Researcher: The target is a DUF7674 domain-containing protein from Bacteroidota: MNDFEKLDIFISKIVKDKLYEMVPEYSYYENEETGIYFFMNEFTSALIDEIEQSQSNKFIDNSFEFINSLGESHNLEIVNIVKVGVLEILYTSEKLKREKIEELLSEKLKPIFRSFSKYYY

The starting binder is a nanobody, numbered sequentially along its chain: QVQLQESGGGLVQPGGSLRLSCAASGRTDSSYDVSWFRQAPGKEREFVAVALWDLGAAFYADSVQGRFTVSRDDAKNTVYLQMNSLKPEDTAVYYCAIPEGGSYRGPYDYWGQGTQVTVSS

Co-folded model of the target and the binder:
């Protein structure tokens, strides 16, 4: 495994640890080999289910604080984890209104979220 | 435009220490990741360390883990590489670099001129 593959794993651990720290409401049983994109997709699926129940709650608020904090990174690998692991799933969900999701995103993430219009209805 | 300049290299005995500096000028740089690379004569340039400052972390190649430490002085726009327990195999020209696109995989568009480190009995 080259240094950059090891660095990808290091970054993935930081992101997972930060999610559990910032979103203590989220509980997921992963194995040690769970890829970061699958991990983030599972988190996003849980978030979508919670939003669909239409209650503003601590899990939703903390989830968007986490998402937005990662979006502030100058590290492209981190931003791509957010873009593909979270925003694309939020954008393509039939259960959500895109305009409402956009309002919850930081100013840096809004244009990234809107960019999915190039690929999806 | 960013200009990078390394300093602090020199001749040192095995077991010795050196501190390299990487001074940045040209724009605000306090939030960007800075990578260290080294190149010995006749060898390919290799990754040494990266400062992931918006994540509060640093990552090191296995060959230097536990011996090298990265730090930063934001007021001076300078990143440091503290090299302890130096070995002859650490002999190389050391470079700092910033990836313009924000990926630690590169491309690295901003490089210093390099500073020679020689570890010899």
């Amino acid at each position: 495994m080259n240094d950059f593959e090891k660095l990808d794993i290091f970054i993935s651990k930081i992101v997972k640890d930060k999610l559990y720290e910032m979103v203590p409401e989220y509980s997921y049983y992963e194995n040690e080999e769970t890829g970061i994109y699958f991990f983030m997709n599972e988190f996003t699926s849980a978030l979508i289910d919670e939003i669909e129940q239409s209650q503003s709650n601590k899990f939703i608020d903390n989830s968007f604080e986490f998402i937005n904090s990662l979006g502030e990174s100058h590290n492209l690998e981190i931003v791509n984890i957010v873009k593909v692991g979270v925003l694309e799933i939020l954008y393509t969900s039939e259960k959500l209104k895109r305009e409402k999701i956009e309002e919850l995103l930081s100013e840096k993430l809004k244009p990234i979220f809107r960019s999915f219009s190039k690929y999806y209805y | 435009q960013v200009q990078l300049q390394e300093s602090g290299g020199g001749l040192v005995q095995p077991g010795g220490s050196l501190r390299l500096s990487c001074a940045a000028s040209g724009r605000t740089d306090s939030s960007y990741d800075v990578s260290w690379f080294r190149q010995a004569p006749g060898k390919e340039r290799e990754f040494v360390a990266v400062a992931l400052w918006d994540l509060g972390a640093a990552f090191y190649a296995d060959s230097v883990q536990g011996r090298f430490t990265v730090s930063r002085d934001d007021a001076k726009n300078t990143v440091y590489l503290q090299m302890n327990s130096l070995k002859p195999e650490d002999t190389a020209v050391y470079y700092c670099a910033i990836p313009e696109g924000g990926s630690y995989r590169g491309p690295y568009d901003y490089w210093g001129q390099g500073t020679q480190v020689t570890v010899s009995s």

Where does it sit?

Modeller: On a target helix bearing Phe4, Leu7, Asp8, Phe10 and Ile11, and on the neighbouring stretch from Ser73 to Ile78. Nothing here has been made or measured; all structures and outcomes are computed.

Researcher: Binder Leu55 in CDR2 touches target Ile78. In CDR3, Gly102 pairs backbones with target Leu76, and Tyr104 lies against target Phe4, Leu7, Ile11 and Glu77 while hydrogen-bonding to Asp8. Does Leu55Val/Gly102Val/Tyr104Lys strengthen binding?

Modeller: No, predicted binding weakens greatly. The pose shifts, the backbone pairing disappears, and Lys104 finds no lasting partner. Lysine probably replaces the ring poorly, though three swaps share the blame.

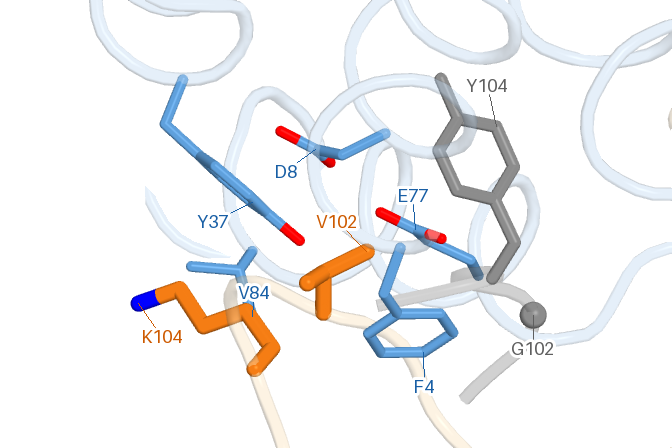
Tyr104Lys and Gly102Val near target Phe4, Asp8 and Glu77, with old side chains gray, new ones orange and target residues blue. The close-ups each come from a single predicted structure, whose polar contacts are dashed; the text follows the consensus of the predictions, so the two can differ.

Researcher: In CDR2, Leu52 touches target Phe10, and Phe59 covers target Lys6, Leu7 and Phe10. Is Leu52Glu/Leu55Met/Phe59Leu favourable?

Modeller: No, it is predicted to be very unfavourable. Leu59 keeps those partners, but the pose moves, taking Glu52 to target Ile14 and Met55 to target Asp17. A carboxylate likely suits this hydrophobic face badly.

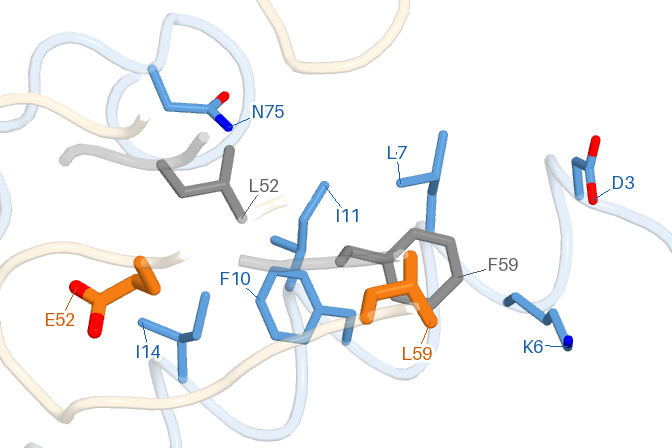
Phe59Leu and Leu52Glu with target Lys6, Leu7, Phe10 and Ile14.

Researcher: Tyr32 in CDR1 has no steady partner. With Tyr32Arg, would the binder hold more firmly?

Modeller: No, about as firmly, by prediction. Arg32 reaches target His74, apparently too peripheral a contact to matter. The starting design remains the current lead.

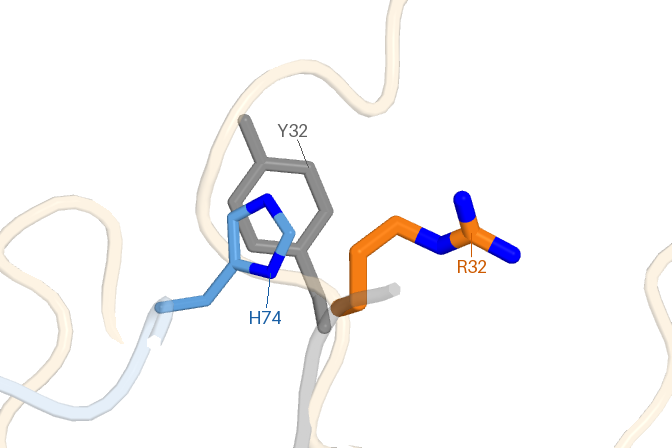
Tyr32Arg beside target His74.

Researcher: Ser103 in CDR3 touches target Leu76 and hydrogen-bonds to Glu77. Estimate the effect of Leu55Arg/Ser103Thr/Tyr104Leu.

Modeller: It likely impairs binding. Arg55 has no stable contact, and Thr103 loses serine's hydrogen bond. Leu104 keeps target Leu7 and Ile11 but cannot bond to Asp8, so it seems to do only part of tyrosine's job.

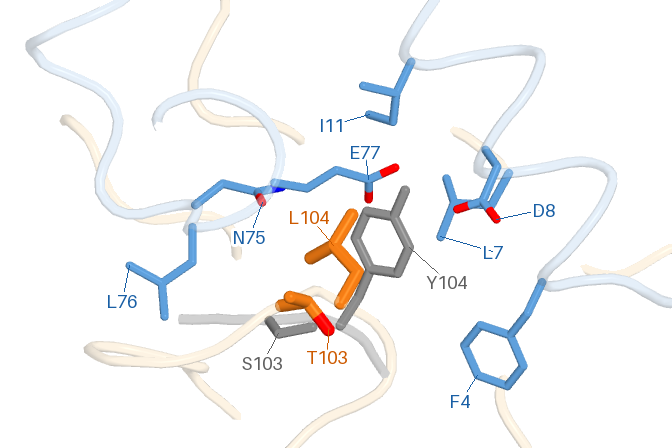
Tyr104Leu and Ser103Thr with target Leu7, Asp8, Ile11 and Glu77.

Researcher: How would Tyr32Gly/Tyr104Pro, at the idle CDR1 position and the well-connected CDR3 one, change the interaction?

Modeller: It is predicted to weaken it sharply. Gly32 merely grazes target His74. Pro104 touches target Leu7, Asn75 and Glu77 but gives up Phe4, Asp8 and Ile11, and its rigidity may distort the loop.

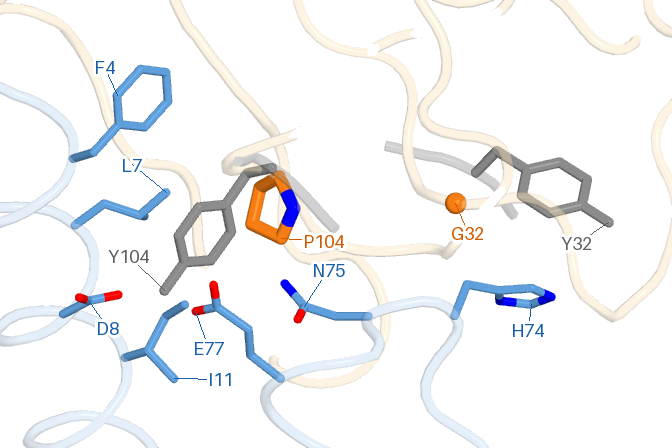
Tyr104Pro and Tyr32Gly with target Leu7, Asp8, His74 and Glu77.

Researcher: Back to the CDR2 residues on target Phe10, Ile78 and Lys6. Does Leu52Phe/Leu55Met/Phe59Tyr strengthen binding?

Modeller: Yes, predicted binding is stronger, and this mutant becomes the current lead. Phe52 spans target Leu7, Phe10, Ile11 and Asn75; Met55 reaches target Ile14, Val15, Lys18, Leu70 and Ile78; Tyr59 adds a hydrogen bond to target Asp3. Fuller hydrophobic coverage is the likely reason, though no swap earns sole credit. Met55 also appeared in the weaker Glu52 mutant.

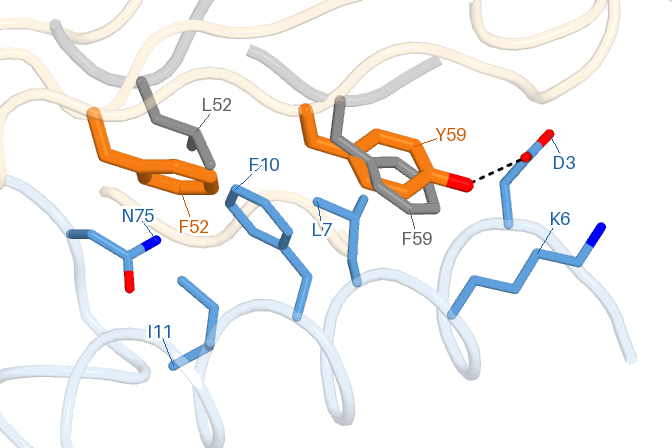
Phe59Tyr and Leu52Phe with target Asp3, Leu7, Phe10 and Ile11.

Researcher: Asp54 in CDR2 touches target Ser73 and hydrogen-bonds to His74. Is changing it and two interface rings, as Phe52Tyr/Asp54Val/Tyr104Lys, favourable?

Modeller: No, the prediction is strongly unfavourable. Val54 leaves the target loop for Ile14 and its neighbours, apparently displacing binder Met55. Tyr52 loses target Leu7, and Lys104 touches target Phe4 and Asp8 without tyrosine's hydrogen bonds.

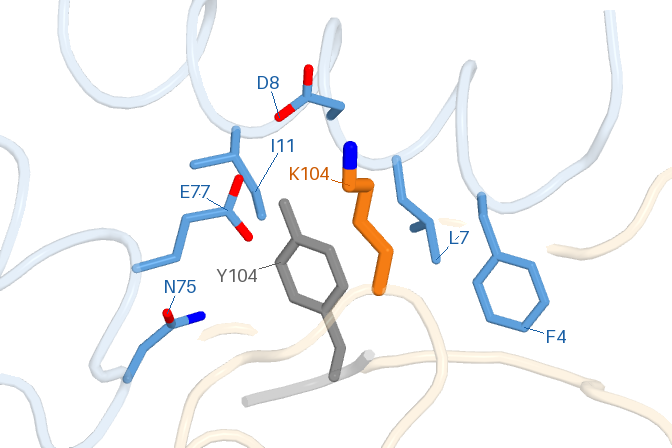
Tyr104Lys with target Phe4, Leu7, Asp8 and Ile11.

Researcher: Phe52 covers the helix, while Gly102 and Ser103 hydrogen-bond along target Asn75 to Glu77. Would Phe52Met/Gly102Ile/Ser103Leu hold more firmly?

Modeller: No, far less firmly in the model. Met52 keeps only target Phe10 and Ile11, and Ile102 and Leu103 lose those hydrogen bonds. Bulk probably stops CDR3 from lying close to the target backbone.

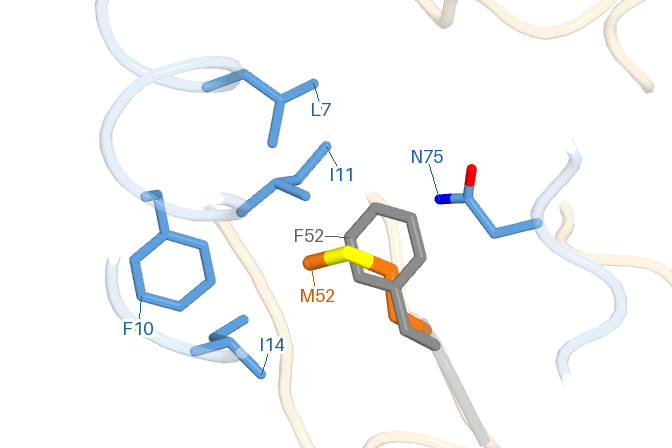
Phe52Met with target Leu7, Phe10, Ile11 and Asn75.

Researcher: Ala58 in CDR2 only brushes target Phe10. Estimate the effect of Ala58Val.

Modeller: It likely improves binding, and joins the current lead. Val58 still only brushes Phe10; binder Val50 regains target Leu7, while Tyr59 loses its bond to target Asp3. The contacts hardly explain the gain, but valine may steady the strand.

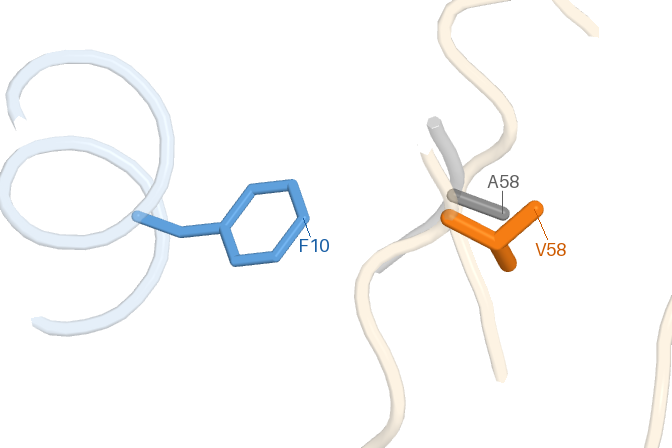
Ala58Val near target Phe10.

Researcher: How would Val58Pro, at that same lightly touching position, change the interaction?

Modeller: It is expected to weaken it greatly. Pro58 remains marginal, but binder Phe47 loses target Phe4 and Val50 loses target Leu7. Proline lacks a backbone NH and may disrupt the strand that valine suits.

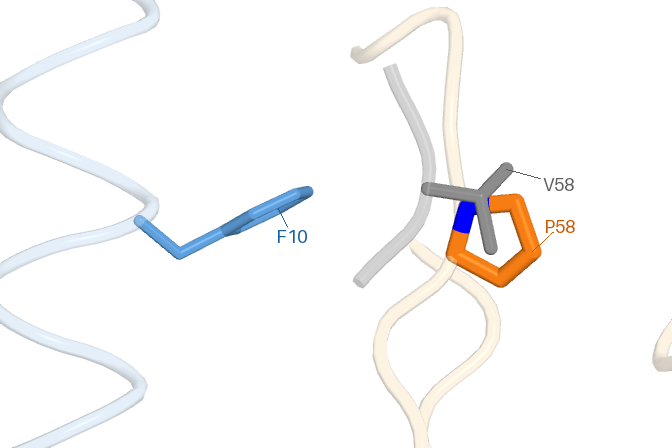
Val58Pro near target Phe10.

Researcher: Asp29 in CDR1 grazes target His74. Arg105 in CDR3 rests on target Phe4 and forms a salt bridge with Asp8, which Tyr104 also binds. Does Asp29Ser/Tyr104Lys/Arg105Val strengthen binding?

Modeller: No, computed binding drops steeply. Ser29 has no steady contact, Lys104 pairs with target Glu77, and Val105 keeps Phe4. The new salt bridge apparently cannot repay the loss of the ring, both links to Asp8 and Gly102's backbone bonds.

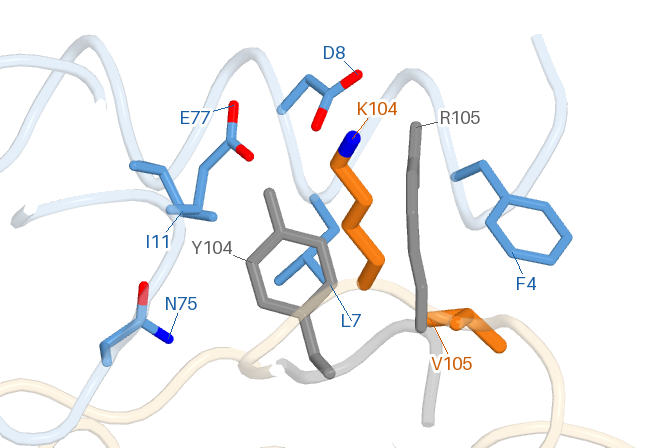
Tyr104Lys and Arg105Val with target Phe4, Asp8 and Glu77.

Researcher: Ser31 in CDR1 hydrogen-bonds to target His74, and Gly102 and Ser103 follow target Asn75 to Glu77. Is Ser31His/Gly102Arg/Ser103Asn favourable?

Modeller: No, it is modelled as highly unfavourable. His31 touches His74 without bonding, and Asn103 scarcely reaches Glu77. Arg102 bonds to His74 and keeps the Leu76 pairing, but sits near target Lys108, so repulsion may add to the cost.

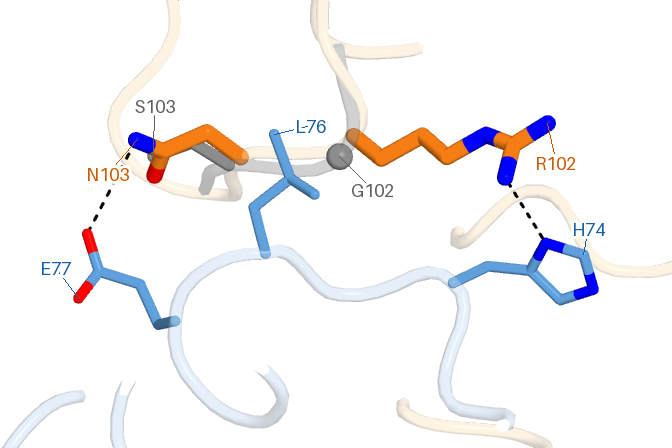
Gly102Arg and Ser103Asn with target His74, Leu76 and Glu77.

Researcher: Phe52 and Tyr104 both touch target Leu7 and Ile11, while Val58 skims Phe10. Would Phe52Val/Val58Met/Tyr104Phe hold more firmly?

Modeller: No, the predicted hold is much looser. Val52 barely reaches the helix, and Met58 stays marginal. Phe104 still packs well but has no hydroxyl for target Asp8. Either the smaller residue 52 or the lost bonding could be responsible.

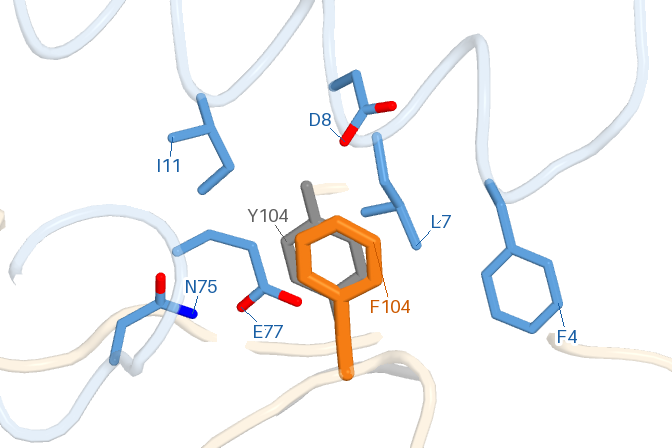
Tyr104Phe with target Phe4, Leu7, Asp8 and Ile11.

Researcher: Estimate the effect of Phe52Asp/Val58Met, at the same two positions by target Phe10.

Modeller: It likely impairs binding severely, even with Tyr104 intact. Asp52 touches only target Ile14, and Met58 adds nothing. A short, charged side chain probably leaves the hydrophobic patch poorly covered, although Met58 is never tried alone.

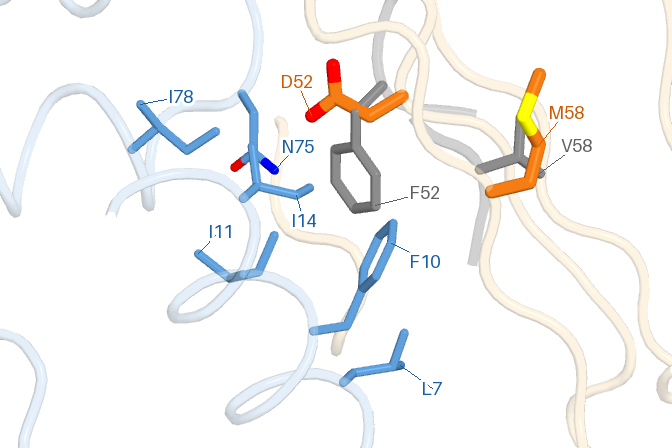
Phe52Asp and Val58Met with target Leu7, Phe10, Ile11 and Ile14.

Researcher: Tyr32 still lacks a steady partner, and Asp54 touches target Ser73 and bonds to His74. How would Tyr32Arg/Asp54Asn change the interaction?

Modeller: It is predicted to strengthen it, so both swaps are kept. Arg32 just brushes target His74. Asn54 gives up the His74 bonds and rests on target Glu72 and Ser73. Removing a negative charge near Glu72 may help. Tyr32Arg was neutral earlier, which points to Asn54 without proving it.

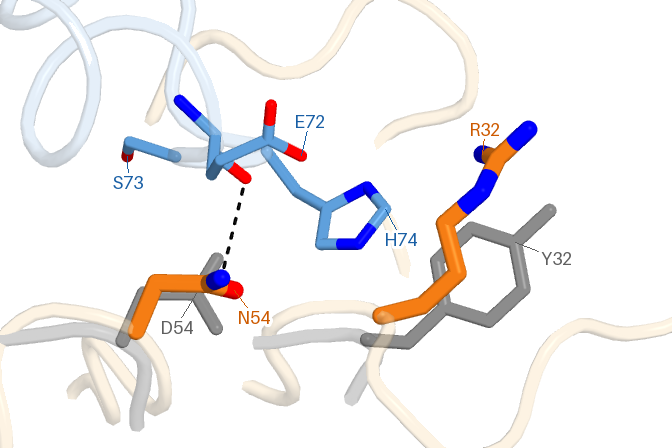
Asp54Asn and Tyr32Arg with target Glu72, Ser73 and His74.

Researcher: Which design is best overall?

Modeller: That mutant, predicted to bind far better than the start, with a confidently modelled interface. It carries Tyr32Arg/Leu52Phe/Asp54Asn/Leu55Met/Ala58Val/Phe59Tyr: QVQLQESGGGLVQPGGSLRLSCAASGRTDSSRDVSWFRQAPGKEREFVAVAFWNMGAVYYADSVQGRFTVSRDDAKNTVYLQMNSLKPEDTAVYYCAIPEGGSYRGPYDYWGQGTQVTVSS

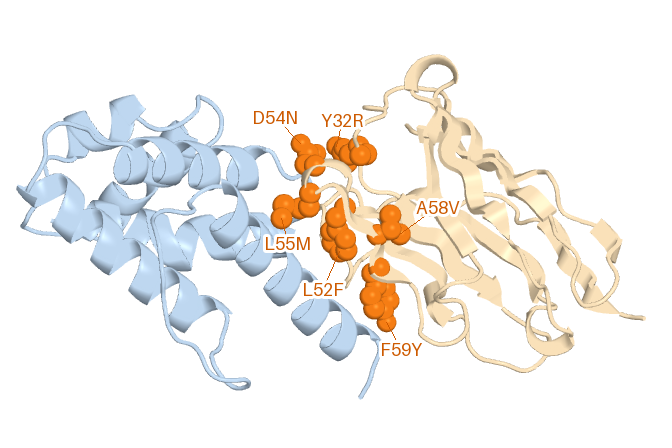
The final complex, with the target pale blue, the binder pale orange and changed side chains as orange spheres.

Researcher: What does this target want from a binder?

Modeller: The predictions favour broad hydrophobic cover of its helix: binder Phe52 and Tyr59 over target Leu7 and Phe10, Met55 reaching target Ile14 and Ile78, and framework Phe47 on target Phe4. In CDR3, they favour small Gly102 and Ser103 hydrogen-bonding along target Asn75 to Glu77, followed by Tyr104 and Arg105, which combine packing with bonds to target Asp8. Valine suits binder position 58, and neutral, polar asparagine appears to suit 54.

They disfavour proline at 58 and, on evidence from combined swaps only, acidic or small residues at 52, bulk at 102 and 103, and replacing Tyr104.